User: How does a small protein cover a partly greasy surface while accommodating the charges and exposed backbone around it? The target is a DUF1659 domain-containing protein from Pediococcus, and the binder is a 93-residue minibinder.

Target: MEKNWLKTAVAVTMSGEGHEDGLKRSFANMPEVVTDDQIKGLGNVLEAVSNDKFDFATVTTTEKIVNN

Starting binder: SEEVKKMLKLVEEKNPEVRKAAEEADKVILVQFGDKTAAVLTIGKKGVKYFEVEVEEDGDEVKVKVMGKMDVPLSKRKKIEEAFEKIKEEEEQ

Predicted complex (target, then binder):
């Protein structure tokens, strides 16, 4: 059996005091391996451009399993 | 890096809004999150602008779509510039 990476997406959720509906930013077409440092950097950028704090990120990876 | 320079050139060629902001800027920084996903920061006398961009292939066409944008307050310029430069340094390792 062969495993082929198809895509990775990162969804970042921001939260802020008085802004209970956190800002969500979705990043499609991320590389196969997304490191903690890359996610932290993305969160820092989003904190820098907003009044919200980085709360959490969800990483979704899709793989194709080929029977050969 | 050469890959970042190529991506910035593509973004400016294909997206007039980002091109205009870059032409008016004193400094332009691009960071890549993937082959088709990046953020652009333009810093100039007219202000600081932030763009989230995605390269989209539509048949035989290549498009650059702005997925999000913000005018960054001058009070936050230093913080966001430092965040971009940190990511850029990590991309070069």

Model: Burying nonpolar side chains is generally favorable, but polar groups that lose water need new partners. All structures and binding changes here come from a computational assessment of predicted interfaces, not from measurement.

User: What does the binder mutation Glu90→Leu do?

Model: Glu90, in helix 3, has no assignable contacts because the starting binder cannot be placed reliably. Predicted binding is essentially unchanged, and the placement stays uncertain.

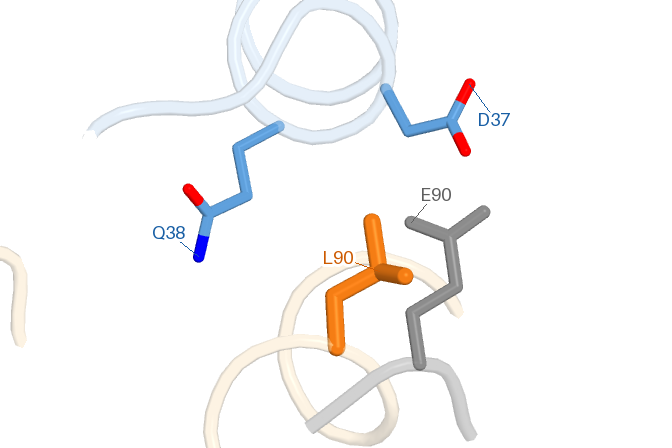
Glu90→Leu near target Asp37 and Gln38, with the old side chain gray, the new one orange and target residues blue. Here and below, any dashes link polar atoms that lie close in one sampled model; only those that persist from model to model count as bonds in the text.

User: And Gly34→Lys + Phe84→Asn + Ile87→Pro?

Model: Gly34 is in strand 1 and the others in helix 3, all without defined partners. The variant ranks worse and still lacks a dependable pose. Proline may disrupt the helix, but its effect is not isolated.

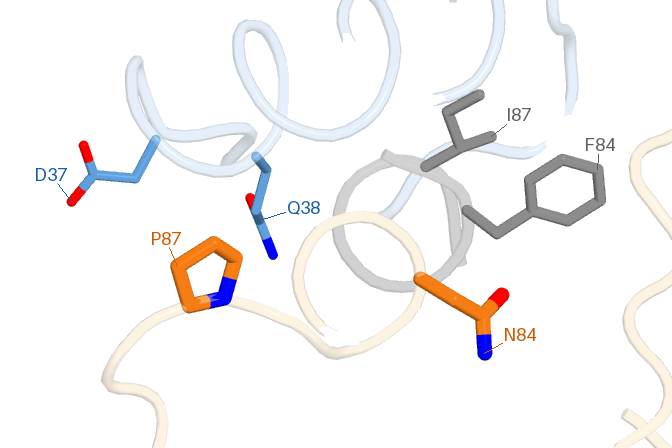
Phe84→Asn + Ile87→Pro near target Asp37 and Gln38, with the old binder overlaid on the new pose.

User: What about Asp35→Arg?

Model: This loop residue has no established partner either. Reversing its charge leaves predicted binding about the same and the docking unresolved.

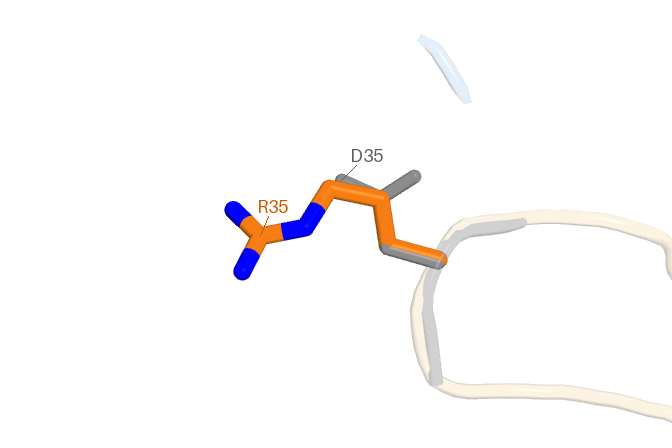
Asp35→Arg, with no target residue near enough to draw.

User: How does Gly34→Ser + Ile87→Leu fare?

Model: Neither original residue has reliable contacts. Predicted binding is greatly improved, and this becomes the parent sequence, on which subsequent mutations are made. Ser34 hydrogen-bonds to the backbone of target Asn29, while Leu87 nestles against target Gly41, Leu42 and Val45. Leucine plausibly fills the space beside glycine as serine secures the target loop, though neither earns sole credit.

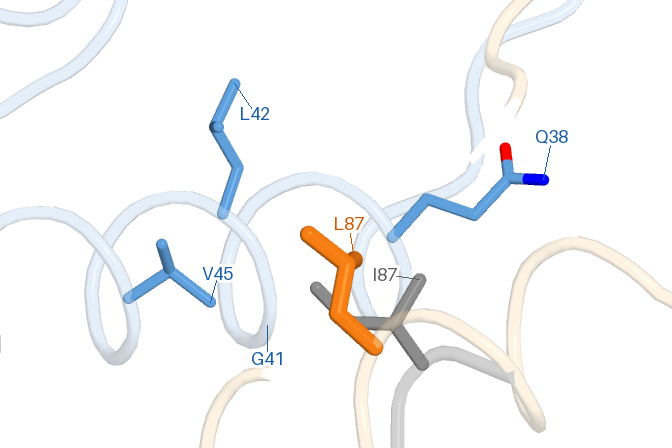
Ile87→Leu beside target Gln38, Gly41, Leu42 and Val45.

User: What follows from Glu91→Met?

Model: Glu91, in helix 3, touches and hydrogen-bonds to target Gln38. The calculation favors the mutation, which joins the parent sequence. Methionine lies against target Gln38 and Pro31, and that nonpolar contact may outweigh the lost bond. Nearby, binder Glu90 gains a backbone hydrogen bond to target Gln38, although binder Glu54 loses its bond to target Ala28.

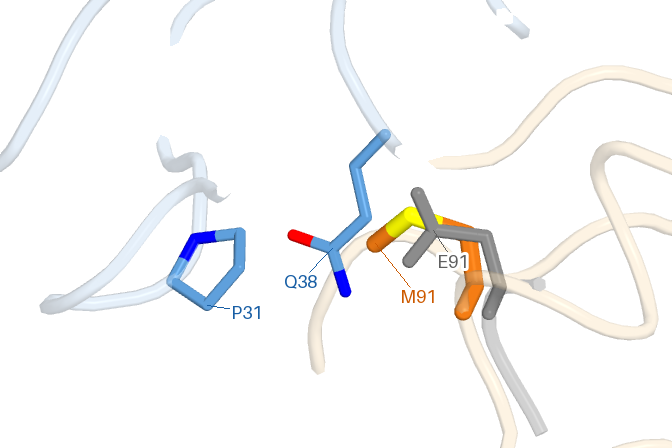
Glu91→Met beside target Pro31 and Gln38.

User: And Glu52→Lys + Met91→Glu?

Model: Glu52, in strand 3, forms a salt bridge with target Arg25 and touches Phe27; Met91 covers target Pro31 and Gln38. Predicted binding is sharply reduced, and no reliable pose remains. The previous parent sequence docked with Glu91, which implicates Lys52, probably through repulsion from target Arg25.

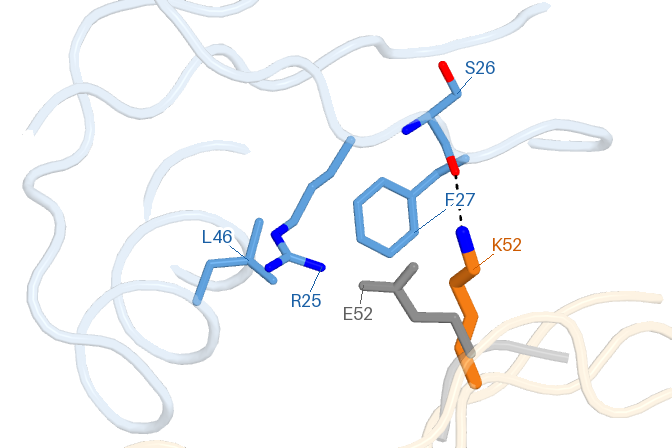
Glu52→Lys with target Arg25, Ser26, Phe27 and Leu46.

User: What about Tyr50→Asp + Phe84→Trp + Glu90→Tyr?

Model: Tyr50, in strand 3, covers target Val45, Leu46 and Val49; Phe84 meets target Val45; Glu90 contacts target Gln38 near Asp37. This step ranks far worse. Trp84 retains its contact and Tyr90 adds some, but Asp50 only grazes target Val49. Replacing an aromatic ring with a charge beside nonpolar surface is a likely cost.

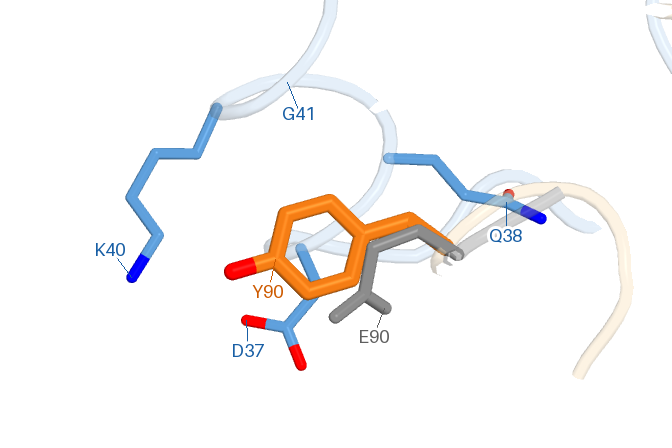
Glu90→Tyr with target Asp37, Gln38, Lys40 and Gly41.

User: How about Phe33→Gln + Ala83→Val + Leu87→Ala?

Model: Phe33, in strand 1, touches target Phe27 and Met30. In helix 3, Ala83 meets target Val45, and Leu87 spans target Gly41, Leu42 and Val45. The calculation strongly disfavors the combination. Val83 gains contacts, but Gln33 loses target Met30 and Ala87 reaches only target Gly41, suggesting poorer hydrophobic burial.

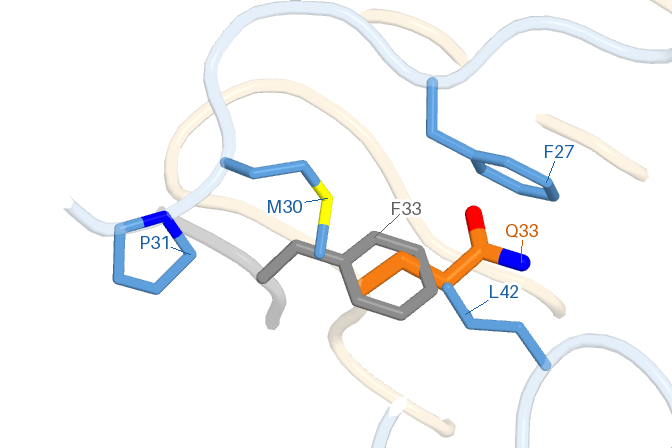
Phe33→Gln among target Phe27, Met30, Pro31 and Leu42.

User: And Lys36→Asn + Tyr50→Phe + Lys86→Glu?

Model: Loop residue Lys36 rests on target Asn29, Tyr50 covers the nonpolar patch, and Lys86 in helix 3 has no consistent partner. Predicted binding is much reduced. Asn36 hydrogen-bonds to target Asn29, but Phe50 loses target Leu46, while binder Glu52 loses its salt bridge and Thr37 its hydrogen bond. These scattered losses may add up.

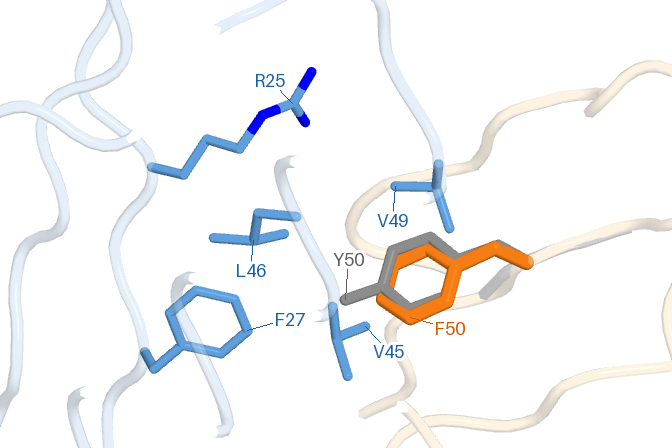
Tyr50→Phe with target Arg25, Phe27, Val45, Leu46 and Val49.

User: What does Met91→Ile do?

Model: Met91 contacts target Pro31 and Gln38. The ranking hardly moves, so methionine stays. Isoleucine touches only Gln38, suggesting that reaching Pro31 is optional.

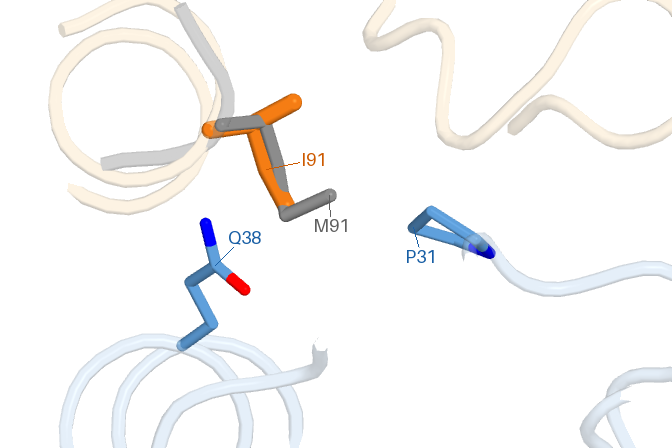
Met91→Ile beside target Pro31 and Gln38.

User: And Lys36→Ser + Glu90→Lys?

Model: Lys36 touches target Asn29, and Glu90 sits near the like charge of target Asp37. Predicted binding is about unchanged. Lys90 forms a salt bridge with Asp37, while Ser36 merely brushes Asn29. The effects may cancel, or both may be small.

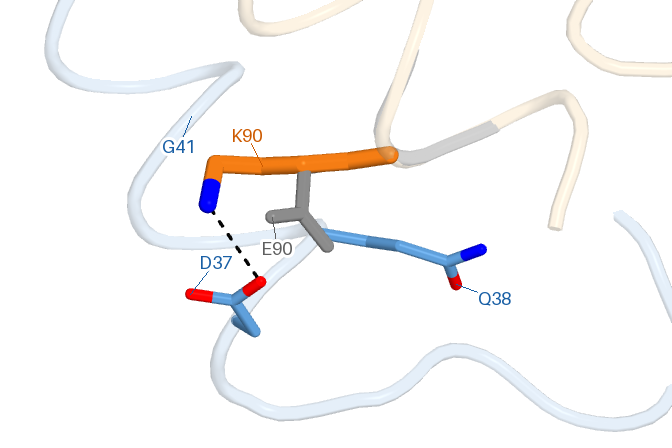
Glu90→Lys with target Asp37, Gln38 and Gly41.

User: What happens with Lys76→Tyr + Ala83→Leu?

Model: Lys76, in helix 3, hydrogen-bonds to the backbone of target Ala48 and Ser50, while Ala83 meets target Val45. The pair ranks far worse. Tyr76 leans on target Val49 and Ser50 without those bonds, and Leu83 only skims target Asn44 and Ala48. Lysine probably suits the exposed carbonyls at the target helix's end, and leucine may be too bulky.

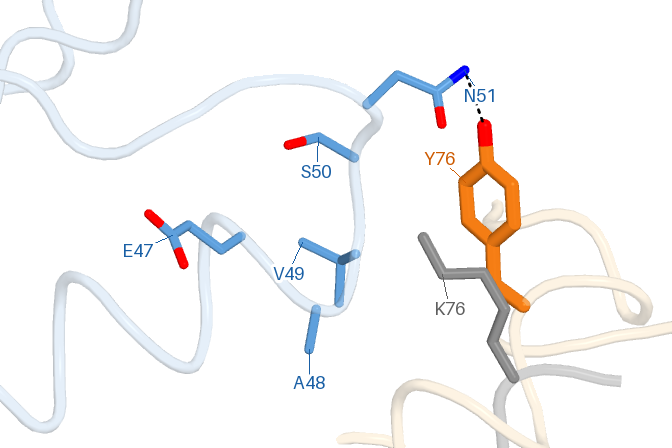
Lys76→Tyr with target Glu47, Ala48, Val49, Ser50 and Asn51.

User: How about Val66→Leu + Glu90→Ile?

Model: Val66, in strand 4, makes no lasting target contact; Glu90 touches target Gln38. The calculation shows no clear preference. Leu66 stays unengaged and Ile90 contacts target Asp37 and Gln38, so relieving the charge repulsion appears insufficient here.

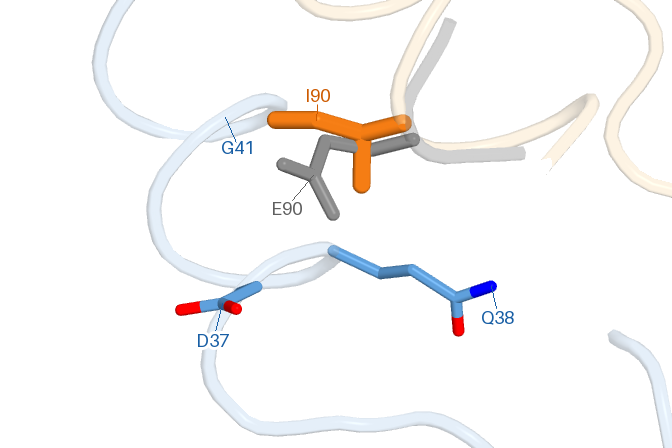
Glu90→Ile with target Asp37, Gln38 and Gly41.

User: And Leu87→Pro?

Model: Leu87 sits against target Gly41, Leu42 and Val45. Predicted binding is greatly reduced. Proline keeps none of these contacts and, lacking a backbone amide hydrogen, may also distort helix 3.

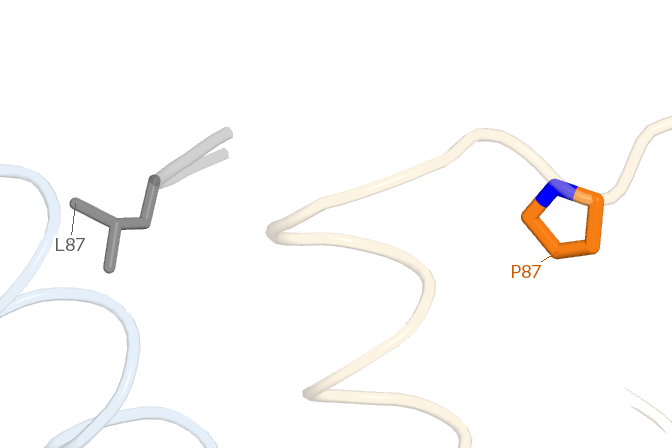
Leu87→Pro, with the old binder overlaid on the new pose and no target residue near enough to draw.

User: What about Ile80→Met?

Model: Ile80, in helix 3, rests on target Ala48 and Val49. The mutation is disfavored by the calculation. Methionine additionally reaches target Val45, but binder Tyr50 loses target Leu46 and binder Lys76 trades its bond to target Ala48 for one to Asn51. The longer chain may unsettle its neighbors.

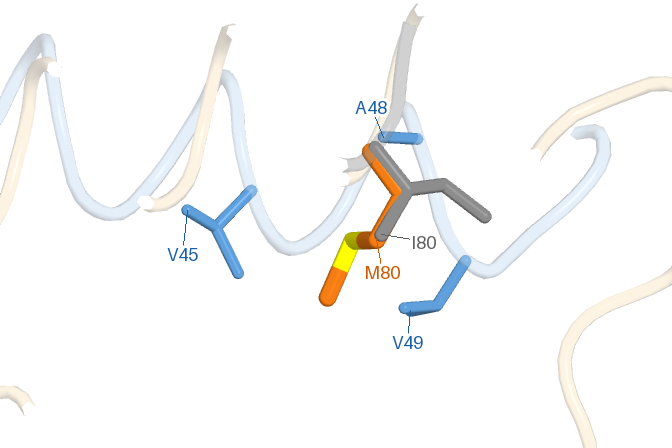
Ile80→Met beside target Val45, Ala48 and Val49.

User: How does Thr37→Ala + Met91→Phe compare?

Model: Thr37, in strand 2, hydrogen-bonds to the backbone of target Ala28 and touches Asn29; Met91 covers target Pro31 and Gln38. It ranks roughly level with the parent sequence. Ala37 loses the bond while Phe91 adds target Met30, possibly an even trade.

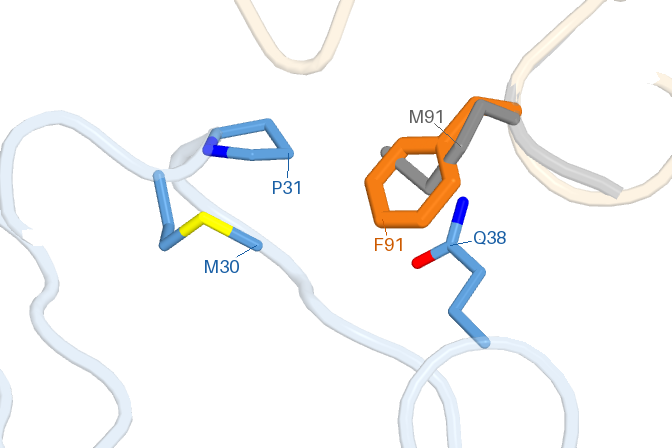
Met91→Phe with target Met30, Pro31 and Gln38.

User: And Glu90→Gln?

Model: Glu90 lies against target Gln38, near Asp37. Predicted binding is effectively unchanged. Glutamine removes the charge and keeps the backbone hydrogen bond to Gln38, suggesting that the repulsion costs little.

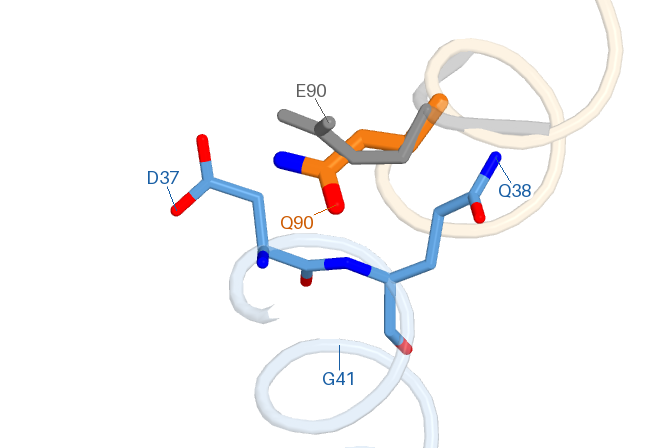
Glu90→Gln with target Asp37, Gln38 and Gly41.

User: What about Thr37→Ser + Ala39→Leu + Glu90→Leu?

Model: Thr37 bonds to target Ala28, Ala39 in strand 2 has no regular partner, and Glu90 contacts target Gln38. Predicted binding is improved, and all three enter the parent sequence. Ser37 touches target Asn29 but loses the bond, Leu39 lightly brushes target Phe27, Leu42 and Val45, and Leu90 lies against target Asp37 and Gln38. Extra nonpolar burial may help, but binder Phe33 and Tyr50 lose contacts, so the explanation is incomplete.

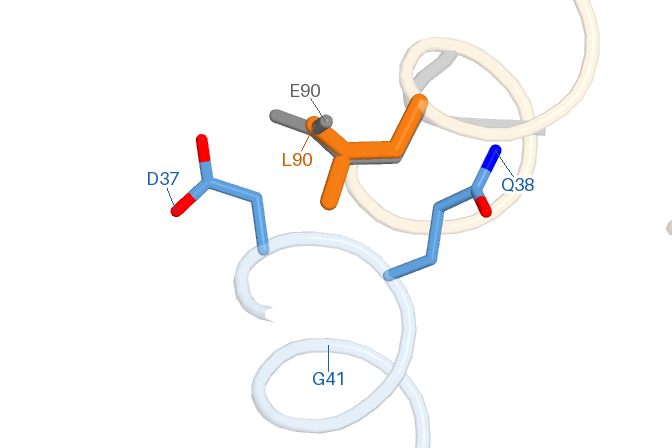
Glu90→Leu with target Asp37, Gln38 and Gly41.

User: And Glu52→Tyr?

Model: Glu52 pairs with target Arg25 and touches Phe27. This step ranks about the same, so glutamate stays. Tyrosine keeps the Phe27 contact and hydrogen-bonds to the backbone of target Ala28, perhaps compensating for the salt bridge.

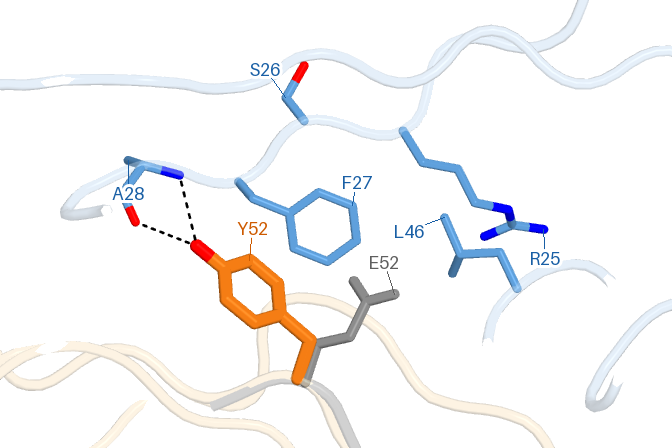
Glu52→Tyr with target Arg25, Ser26, Phe27, Ala28 and Leu46.

User: Which design comes out best overall?

Model: The one carrying Gly34→Ser + Thr37→Ser + Ala39→Leu + Ile87→Leu + Glu90→Leu + Glu91→Met. It ranks far better than the start and has a confidently predicted interface.

Final binder: SEEVKKMLKLVEEKNPEVRKAAEEADKVILVQFSDKSALVLTIGKKGVKYFEVEVEEDGDEVKVKVMGKMDVPLSKRKKIEEAFEKLKELMEQ

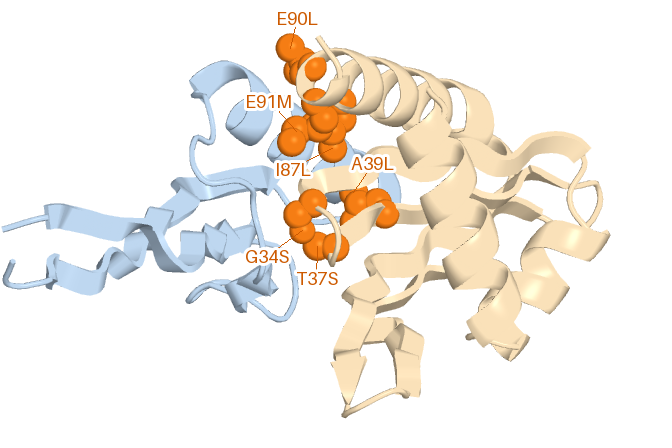
The final complex, with the target pale blue, the binder pale orange and side chains differing from the start as orange spheres.

User: What does this target want from a binder?

Model: The predictions favor fitted nonpolar side chains along the target helix from Gly41 to Val49. Single mutations support binder Leu87 and Ile80, with Ala83, Phe84 and Tyr50 packing alongside. Around that core, the favored design has Ser34 and Lys76 bonding to target backbone, though their evidence comes from combined mutations. Binder position 52 accepts glutamate or tyrosine, position 91 prefers a hydrophobic residue to glutamate, and position 90 is tolerant.

The calculation argues against proline at binder position 87, methionine at 80 and lysine facing target Arg25. Less directly, it disfavors replacing Tyr50 or Lys76, making Phe33 polar, or enlarging Ala83. Added contacts are worth weighing against those they displace.